The binder, an antibody Fv, covers a patch of helices and loops on a carrier domain-containing protein from Saccharothrix, a surface where charged side chains lie among threonines, alanines and a proline. All structures here are computed, and every verdict on binding is a prediction drawn from them, not a measurement.

Target sequence: MGTTPSPAELAGLISRCTGVAVTDRQLADPTTTFSDLGIDSLGLMGVLAELKRSHGVHRDVEMNTEHTPRELLAVLGQEVAR

Starting Fv: VH: QVQLKQSGAELVRPGASVKLSCKASGYTFTDYYMNWLKKRPGQGLEWIARISPENGKAYYNENFKDKATLTAEKSSSNVYMQLSSLTSEDSAVYFCARDLGDKNYDSSFALDVWGTGTTVTVSS VL: DIVMTQSQKFMSTSGGDRVSITCKTSQNVENILAWFQQKPGQSPKLLIYSASTRHTGVSDRFTGSGSGTEFIFTISYAQSEDLADYFCHQEYKPPLTFGAGTKLELK

The two are predicted to dock like this:
């Protein structure tokens, strides 16, 4: 059973996996990339792996540091909704 | 009183560059994103780019990546947009517009304050 | 790109009537949708943001509703000072995009 993380859960997961604290506005901002936040490819891979493990994400989410946290939330919401 | 004052009209030749300015006053400059937009007669508004004045990072519409460059100057509360390699297609009114600031933690986004606009005319 | 469609390019009012303008989006934008008024020779003015939230100082004659892909902007009692262009705008996903506008005219 997969669950969509809340914005707060995603923020905490990012912090644990990367050491970067993010705000709710940064998560909602469609123009702020993972790279803009100082999250590198290894950190992002850790976030995606943890989402798969802890939230039951059914498929691989393909993201790179040029994507945004808002895009990640949108993709996760689509998976849970169907 | 929150205001965005834009520089005056520009008459320029094809191939030239122009630098437009947007002076912010009446609020904490670094708390709000600044956007630039293009308006041609008979067409809808086009979003060019958004800049964070705090760190100077900008996000561009792909269609304008090779046309526009945004910078911010904290000391003067100015945002600038340079348009390069001008053609007749660049003749337009250009607006700067502030996004809602981070003091509104509900994550709302809206262009709440607009500059007066700068007309750029590219003539042969 | 998210396409913003305002199907009516022009609308007419005799004054005192209700006017409604529809904005359809090509993708779900949740409630991240704003409405603007622009009068000739002036800058756009924010009226509604977050689909239904009235910006400070905006008359309660202006309302917004809808979510997802279909949004409605309503003037409950049109007045002569409301003659203007009205357009929708989304900030859900870049590039940020605008409707082409609906011009409210007399008659």
């Amino acid at each position: 059973m997969g669950t969509t993380p809340s914005p707060a859960e995603l923020a905490g997961l990012i912090s644990r996996c990367t050491g970067v604290a993010v705000t709710d506005r940064q998560l909602a901002d469609p123009t702020t990339t993972f790279s803009d936040l100082g999250i590198d490819s290894l950190g992002l891979m850790g976030v995606l792996a943890e989402l798969k493990r802890s939230h039951g994400v059914h498929r691989d989410v393909e993201m790179n540091t040029e994507h945004t946290p808002r895009e990640l939330l949108a993709v996760l919401g689509q998976e849970v909704a169907r | 009183q929150v205001q965005l004052k834009q520089s005056g009209a520009e008459l320029v030749r094809p191939g030239a560059s122009v630098k437009l300015s947007c002076k912010a006053s009446g609020y904490t400059f670094t708390d709000y994103y600044m956007n630039w937009l293009k308006k041609r007669p008979g067409q809808g508004l086009e979003w060019i780019a958004r800049i964070s004045p705090e760190n100077g990072k900008a996000y561009y519409n792909e269609n304008f990546k090779d046309k526009a460059t945004l910078t911010a100057e904290k000391s003067s509360s100015n945002v600038y947009m340079q348009l390069s390699s001008l053609t007749s297609e660049d003749s337009a009114v250009y607006f700067c517009a502030r996004d809602l600031g981070d003091k509104n933690y509900d994550s709302s986004f809206a262009l709440d304050v607009w500059g007066t606009g700068t007309t750029v005319t590219v003539s042969s | 790109d998210i396409v913003m469609t305002q199907s009516q390019k022009f609308m007419s009012t005799s004054g005192g009537d209700r006017v409604s303008i529809t904005c359809k989006t090509s993708q779900n934008v949740e409630n991240i949708l704003a409405w603007f008024q622009q009068k000739p020779g002036q800058s756009p003015k924010l009226l509604i943001y977050s689909a239904s939230t009235r910006h400070t100082g905006v008359s309660d004659r202006f309302t917004g509703s809808g979510s997802g892909t279909e949004f409605i902007f309503t003037i409950s009692y049109a007045q002569s000072e409301d003659l203007a262009d009205y357009f929708c705008h989304q900030e859900y996903k870049p590039p940020l995009t605008f409707g082409a506008g609906t011009k409210l005219e007399l008659k």

Numbering runs sequentially along each chain. At the start, heavy-chain Y33 and R50 engage target D29, heavy-chain Y59 rests on target T31, and heavy-chain F109 lies across target R25, A28, D29 and P30. Light-chain P94 meets target P30, and light-chain Y92 meets target R70. Each mutant is built on and compared with the reference, the best design so far.

The predicted affinity conferred by heavy-chain S107L trails that of the reference. The CDR-H3 serine grazes target D24, R25 and A28. Leucine offers more nonpolar surface, but the mutant has no reliable docking position, so contacts cannot explain the loss.

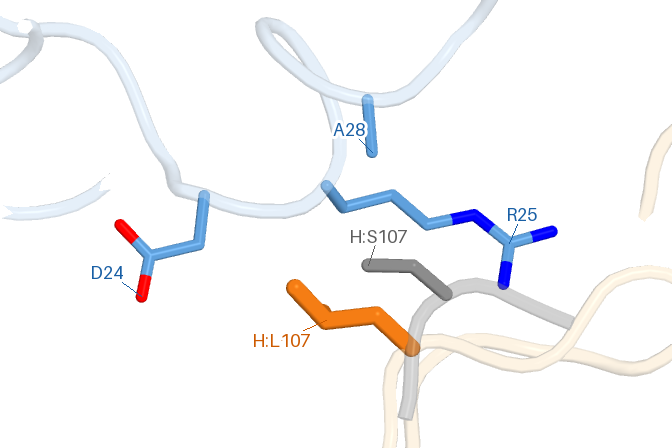
Heavy-chain S107L near target D24, R25 and A28, with the old side chain gray, the new one orange and target residues blue. These views use one predicted model apiece and draw its polar contacts as dashes; the text follows the consensus of the predictions, so the two can differ.

According to the structural model, light-chain I32A with E91Y decreases binding. In the reference, light-chain I32 in CDR-L1 brushes target R70, and light-chain E91 in CDR-L3 brushes target P30. One side chain shrinks, the other becomes aromatic, and the placement turns uncertain; neither can be blamed alone.

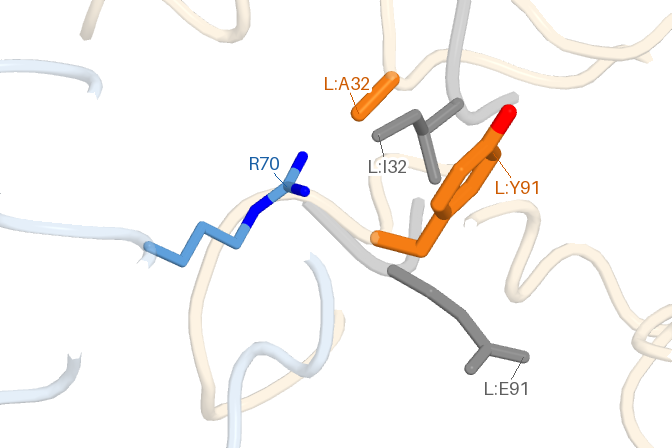
Light-chain I32A and E91Y, with target R70.

The predicted consequence of heavy-chain Y59F with light-chain E91L is weakened binding. The CDR-H2 tyrosine, which rests on target T31, loses its hydroxyl, and the glutamate near target P30 loses its charge. No dependable complex emerges to show which matters.

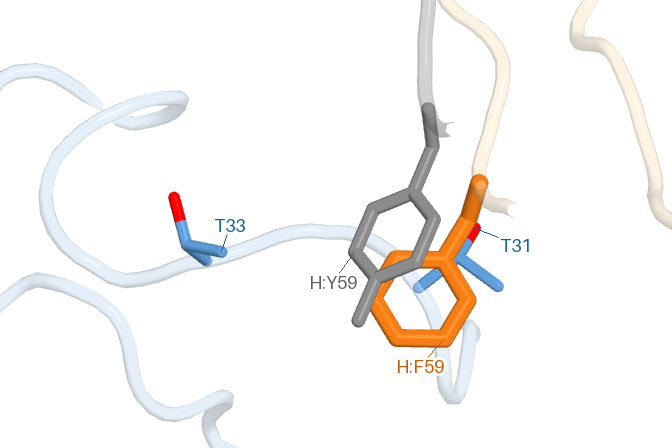
Heavy-chain Y59F, with target T31 and T33.

Given light-chain Y92F, the model expects diminished binding. This CDR-L3 tyrosine lies against target R70. Phenylalanine keeps the ring, so the hydroxyl may help in this reference, but the mutant's docking is too uncertain to confirm that.

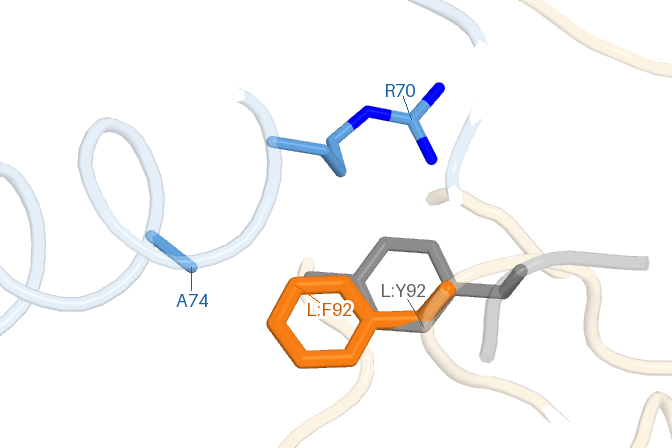
Light-chain Y92F, with target R70 and A74.

Next is light-chain N31D, which is predicted to hurt binding. The CDR-L1 asparagine makes no lasting contact with the target, and the acidic mutant cannot be placed reliably. The contacts offer no explanation.

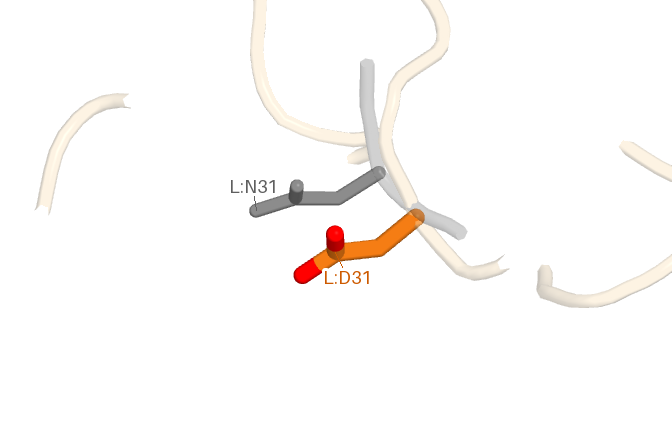
Light-chain N31D, with no target residue close enough to draw.

Against the reference, heavy-chain L100Q and D102N with light-chain Y92D and P94I likely lose on binding. Heavy-chain L100 hydrogen-bonds through the backbone to target R25, which heavy-chain D102 skims. The light-chain substitutions remove the rings lying on target R70 and P30. With so much altered and no settled pose, the cause stays open.

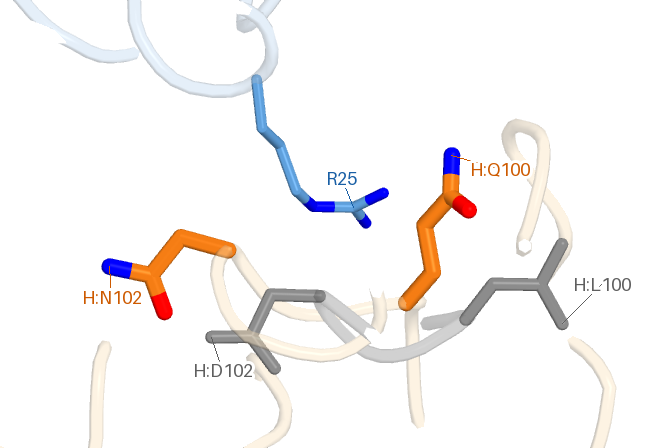
Heavy-chain D102N and L100Q laid onto the earlier design's pose, with target R25.

The computed affinity conferred by heavy-chain Y59T falls below that of the reference. Threonine keeps a hydroxyl but probably lacks the reach to cover target T31 as tyrosine does. The mutant's position on the target is unresolved.

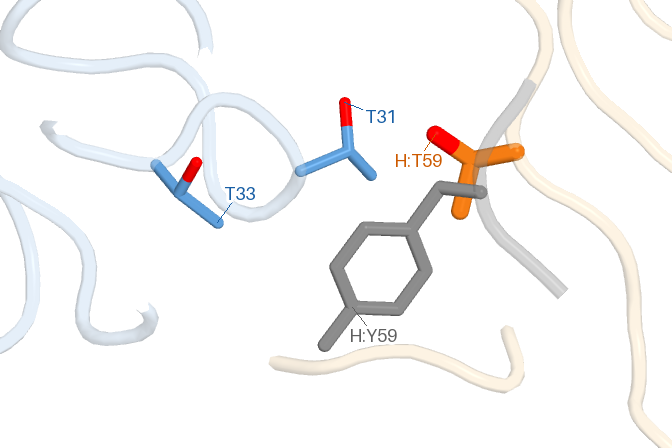
Heavy-chain Y59T, with target T31 and T33.

According to the structural model, light-chain E91M with K93L greatly increases binding. Both original residues only graze target P30, and the methionine does the same. The leucine, however, settles against target R70, E71 and A74. It plausibly suits the alanine and the aliphatic stems of the charged pair better than lysine does. Heavy-chain W47 also gains contact with target T31, heavy-chain Y59 with target T33, and light-chain P94 with target E71. The substitutions share the credit, and this mutant becomes the reference.

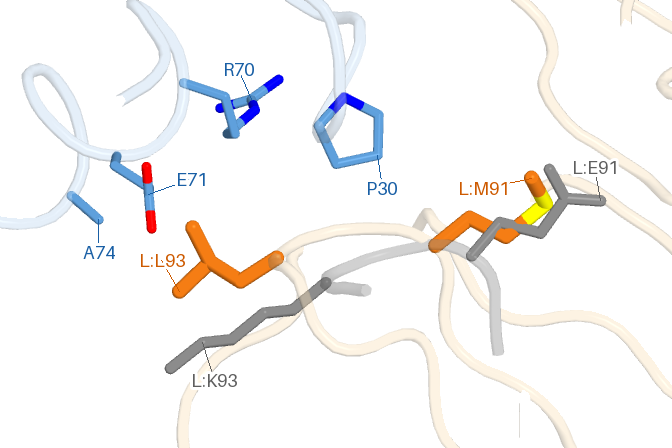
Light-chain K93L and E91M, with target P30, R70, E71 and A74.

The predicted consequence of heavy-chain G101R, D102E and F109L with light-chain Y92F is sharply weakened binding. Heavy-chain G101's backbone hydrogen bond to target R25 disappears, and the leucine replacing heavy-chain F109 keeps target R25 and D29 but loses A28 and P30. The other substitutions leave their contacts much as before. Heavy-chain R50 trades its salt bridge with target D29 for one with target D36, and heavy-chain K57 pairs with target E66. These gains apparently fail to offset the losses.

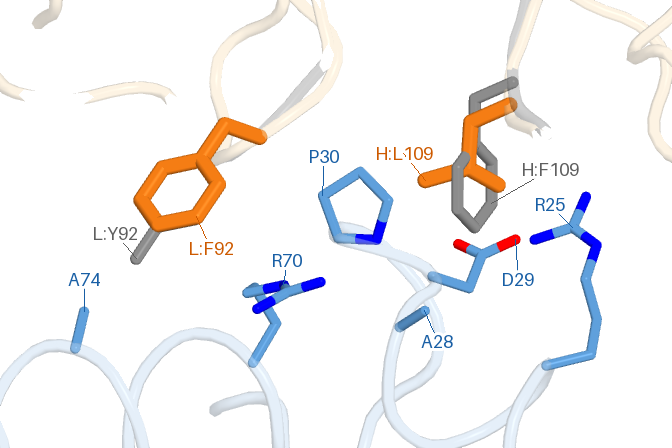
Heavy-chain F109L and light-chain Y92F, with target R25, A28, D29, P30, R70 and A74.

Given light-chain Y92Q, the model expects greatly diminished binding, and no trustworthy pose remains. Glutamine can hydrogen-bond but has no aromatic face to lay against target R70. Because this substitution stands alone, it is good evidence that the ring matters.

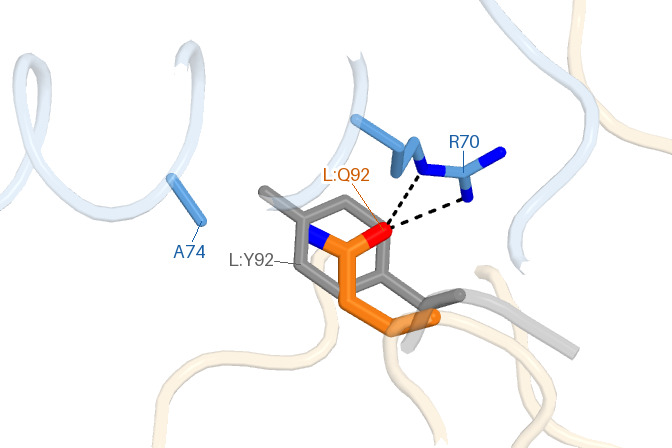
Light-chain Y92Q, with target R70 and A74.

Next is heavy-chain S107L on the current reference, where it is predicted to help binding. Serine only skims target R25, whereas leucine nestles against target D24 and R25, presumably along their carbon stems. Heavy-chain R50 also gains a hydrogen bond to the backbone of target T31. The same substitution loses on the starting design, so its benefit seems to depend on light-chain M91 and L93, perhaps because they steady the docking. This mutant becomes the reference.

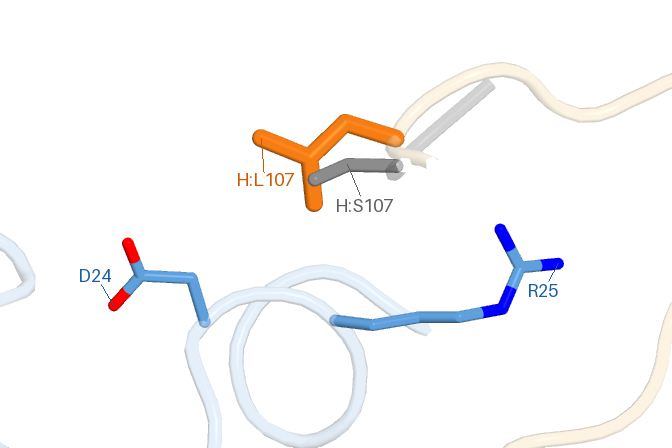
Heavy-chain S107L, with target D24 and R25.

Against the reference, heavy-chain D99E and K103I with light-chain V29I and P94A likely win on binding. Both new heavy-chain residues come within slight reach of target R25, while light-chain I29 stays clear of the target. The alanine gives up proline's close fit against target P30 and E71, only brushing P30 and T31. Heavy-chain R50 gains contact with target P30, and light-chain Y92 with target A74. Yet heavy-chain L100, G101 and R50 lose hydrogen bonds involving backbone, and that arginine nears the like-charged target R25. This mixed exchange does not clearly explain the gain. All four substitutions carry forward.

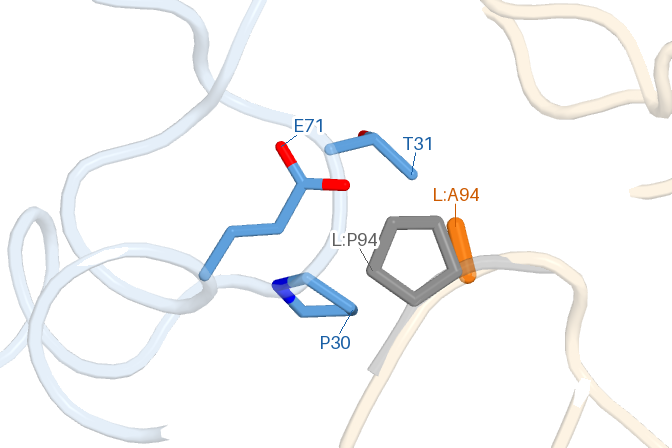
Light-chain P94A, with target P30, T31 and E71.

The predicted affinity conferred by heavy-chain I103Y and Y105G with light-chain L93K and L96F trails that of the reference. Both heavy-chain positions lose their faint touch on target R25, while light-chain F96 covers target P30 as leucine does. The restored lysine abandons target R70 and A74 and merely grazes E71. Heavy-chain W47 leaves target T31, and heavy-chain Y59 shifts from target T33 to D36. This undoes much of what arrives with light-chain L93, making the lysine a likely, though not isolated, cause.

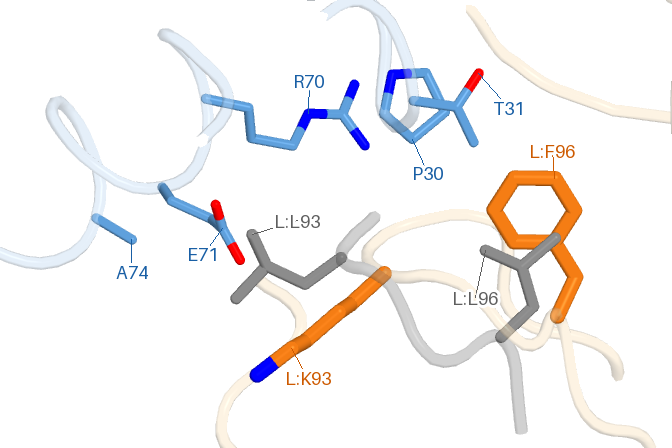
Light-chain L93K and L96F, with target P30, T31, R70, E71 and A74.

According to the structural model, heavy-chain R50T with L107T greatly decreases binding. The CDR-H2 arginine forms a salt bridge with target D29, hydrogen-bonds to target T31 and lies against target P30. A short, neutral threonine is unlikely to replace all that, and the other threonine offers target D24 and R25 less surface than leucine. The mutant has no credible docking, and either loss could be responsible.

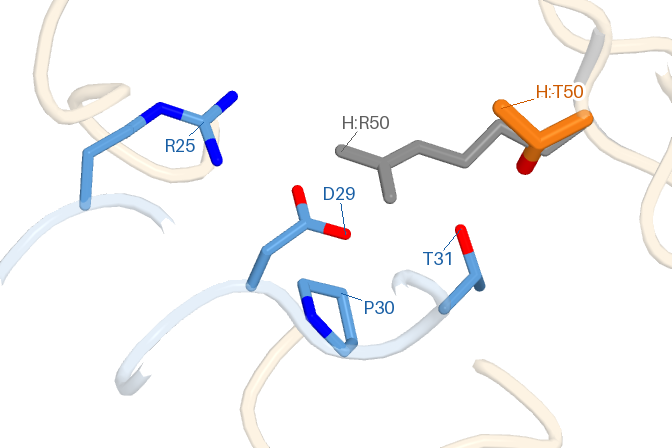
Heavy-chain R50T laid onto the earlier design's pose, with target R25, D29, P30 and T31.

The predicted consequence of heavy-chain N104D with light-chain Y92F is roughly preserved binding. The aspartate, like the asparagine, only skims target R25. Phenylalanine loses the tyrosine's hydrogen bond to target R70 but stays against R70 and A74. The hydroxyl therefore looks less important than in the starting design, unless the aspartate compensates. The reference stands.

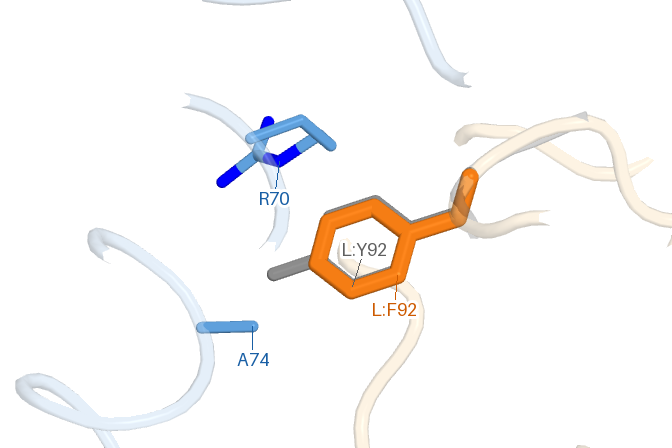
Light-chain Y92F, with target R70 and A74.

Given heavy-chain L100I, the model expects essentially unaltered binding. Neither side chain holds a contact with the target in this setting, so a swap between similar hydrophobic residues plausibly has little to disturb. It is not kept.

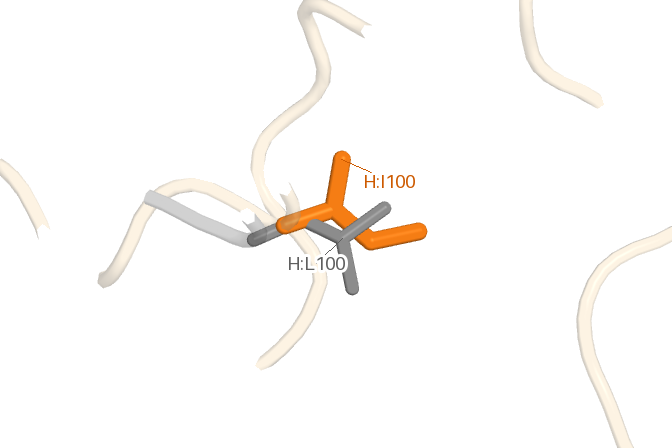
Heavy-chain L100I, with no target residue close enough to draw.

Next is light-chain N31D on the current reference, where it is predicted to leave binding about the same. Neither residue engages the target, though heavy-chain Y59 loses contact with target T33. The contacts do not explain why it costs the starting design and not this one. It is not kept either.

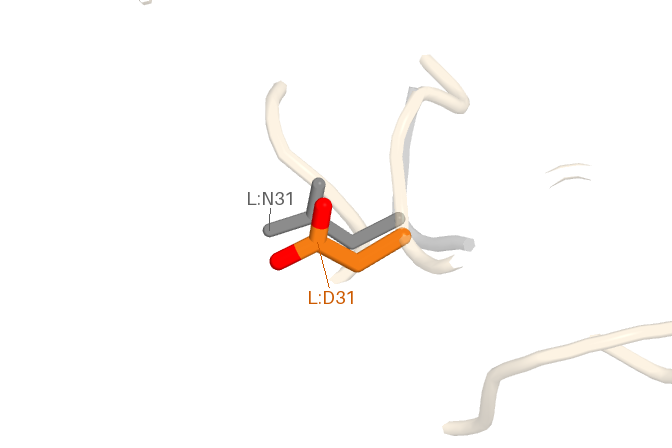
Light-chain N31D, with no target residue near enough to show.

The best design carries heavy-chain D99E, K103I and S107L with light-chain V29I, E91M, K93L and P94A. It is predicted to bind far better than the start, with a confidently modelled interface.

Final Fv: VH: QVQLKQSGAELVRPGASVKLSCKASGYTFTDYYMNWLKKRPGQGLEWIARISPENGKAYYNENFKDKATLTAEKSSSNVYMQLSSLTSEDSAVYFCARELGDINYDLSFALDVWGTGTTVTVSS VL: DIVMTQSQKFMSTSGGDRVSITCKTSQNIENILAWFQQKPGQSPKLLIYSASTRHTGVSDRFTGSGSGTEFIFTISYAQSEDLADYFCHQMYLAPLTFGAGTKLELK

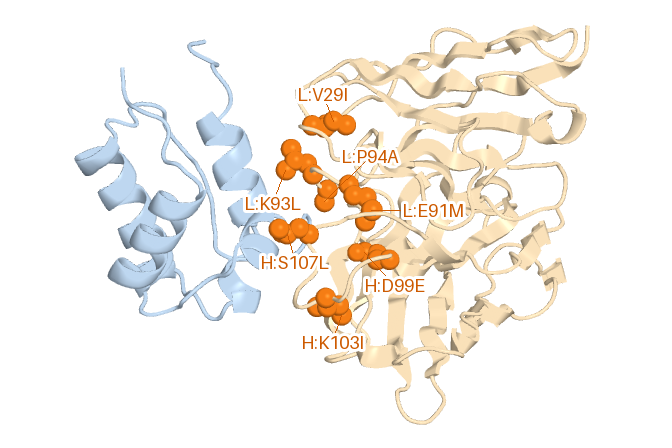
The final complex, with the target pale blue, the binder pale orange and side chains that differ from the start as orange spheres.

The predictions favor nonpolar and aromatic side chains laid along this target's charged residues, supported by salt bridges. On the helix bearing target R70, E71 and A74, they favor leucine at light-chain 93 and an aromatic ring at light-chain 92, with tyrosine the safer choice. Across target D24 to P30, they favor leucine at heavy-chain 107, once light-chain M91 and L93 are present, and a broad ring at heavy-chain 109. The loop from target D29 to T33 is served by arginine at heavy-chain 50 and tyrosine at heavy-chain 59, assisted by heavy-chain W47 and light-chain L96. Heavy-chain K57 and light-chain E30 pair with target D36 and R70 respectively, though neither is tested by substitution.

The predictions argue against glutamine at light-chain 92 and threonine at heavy-chain 59. On the weaker evidence of combined substitutions, they also disfavor lysine at light-chain 93 and smaller side chains at heavy-chain 50 and 109. Lone substitutions at positions that miss the target bring no predicted gain, and one that loses on an early reference can be worth retrying after the interface changes.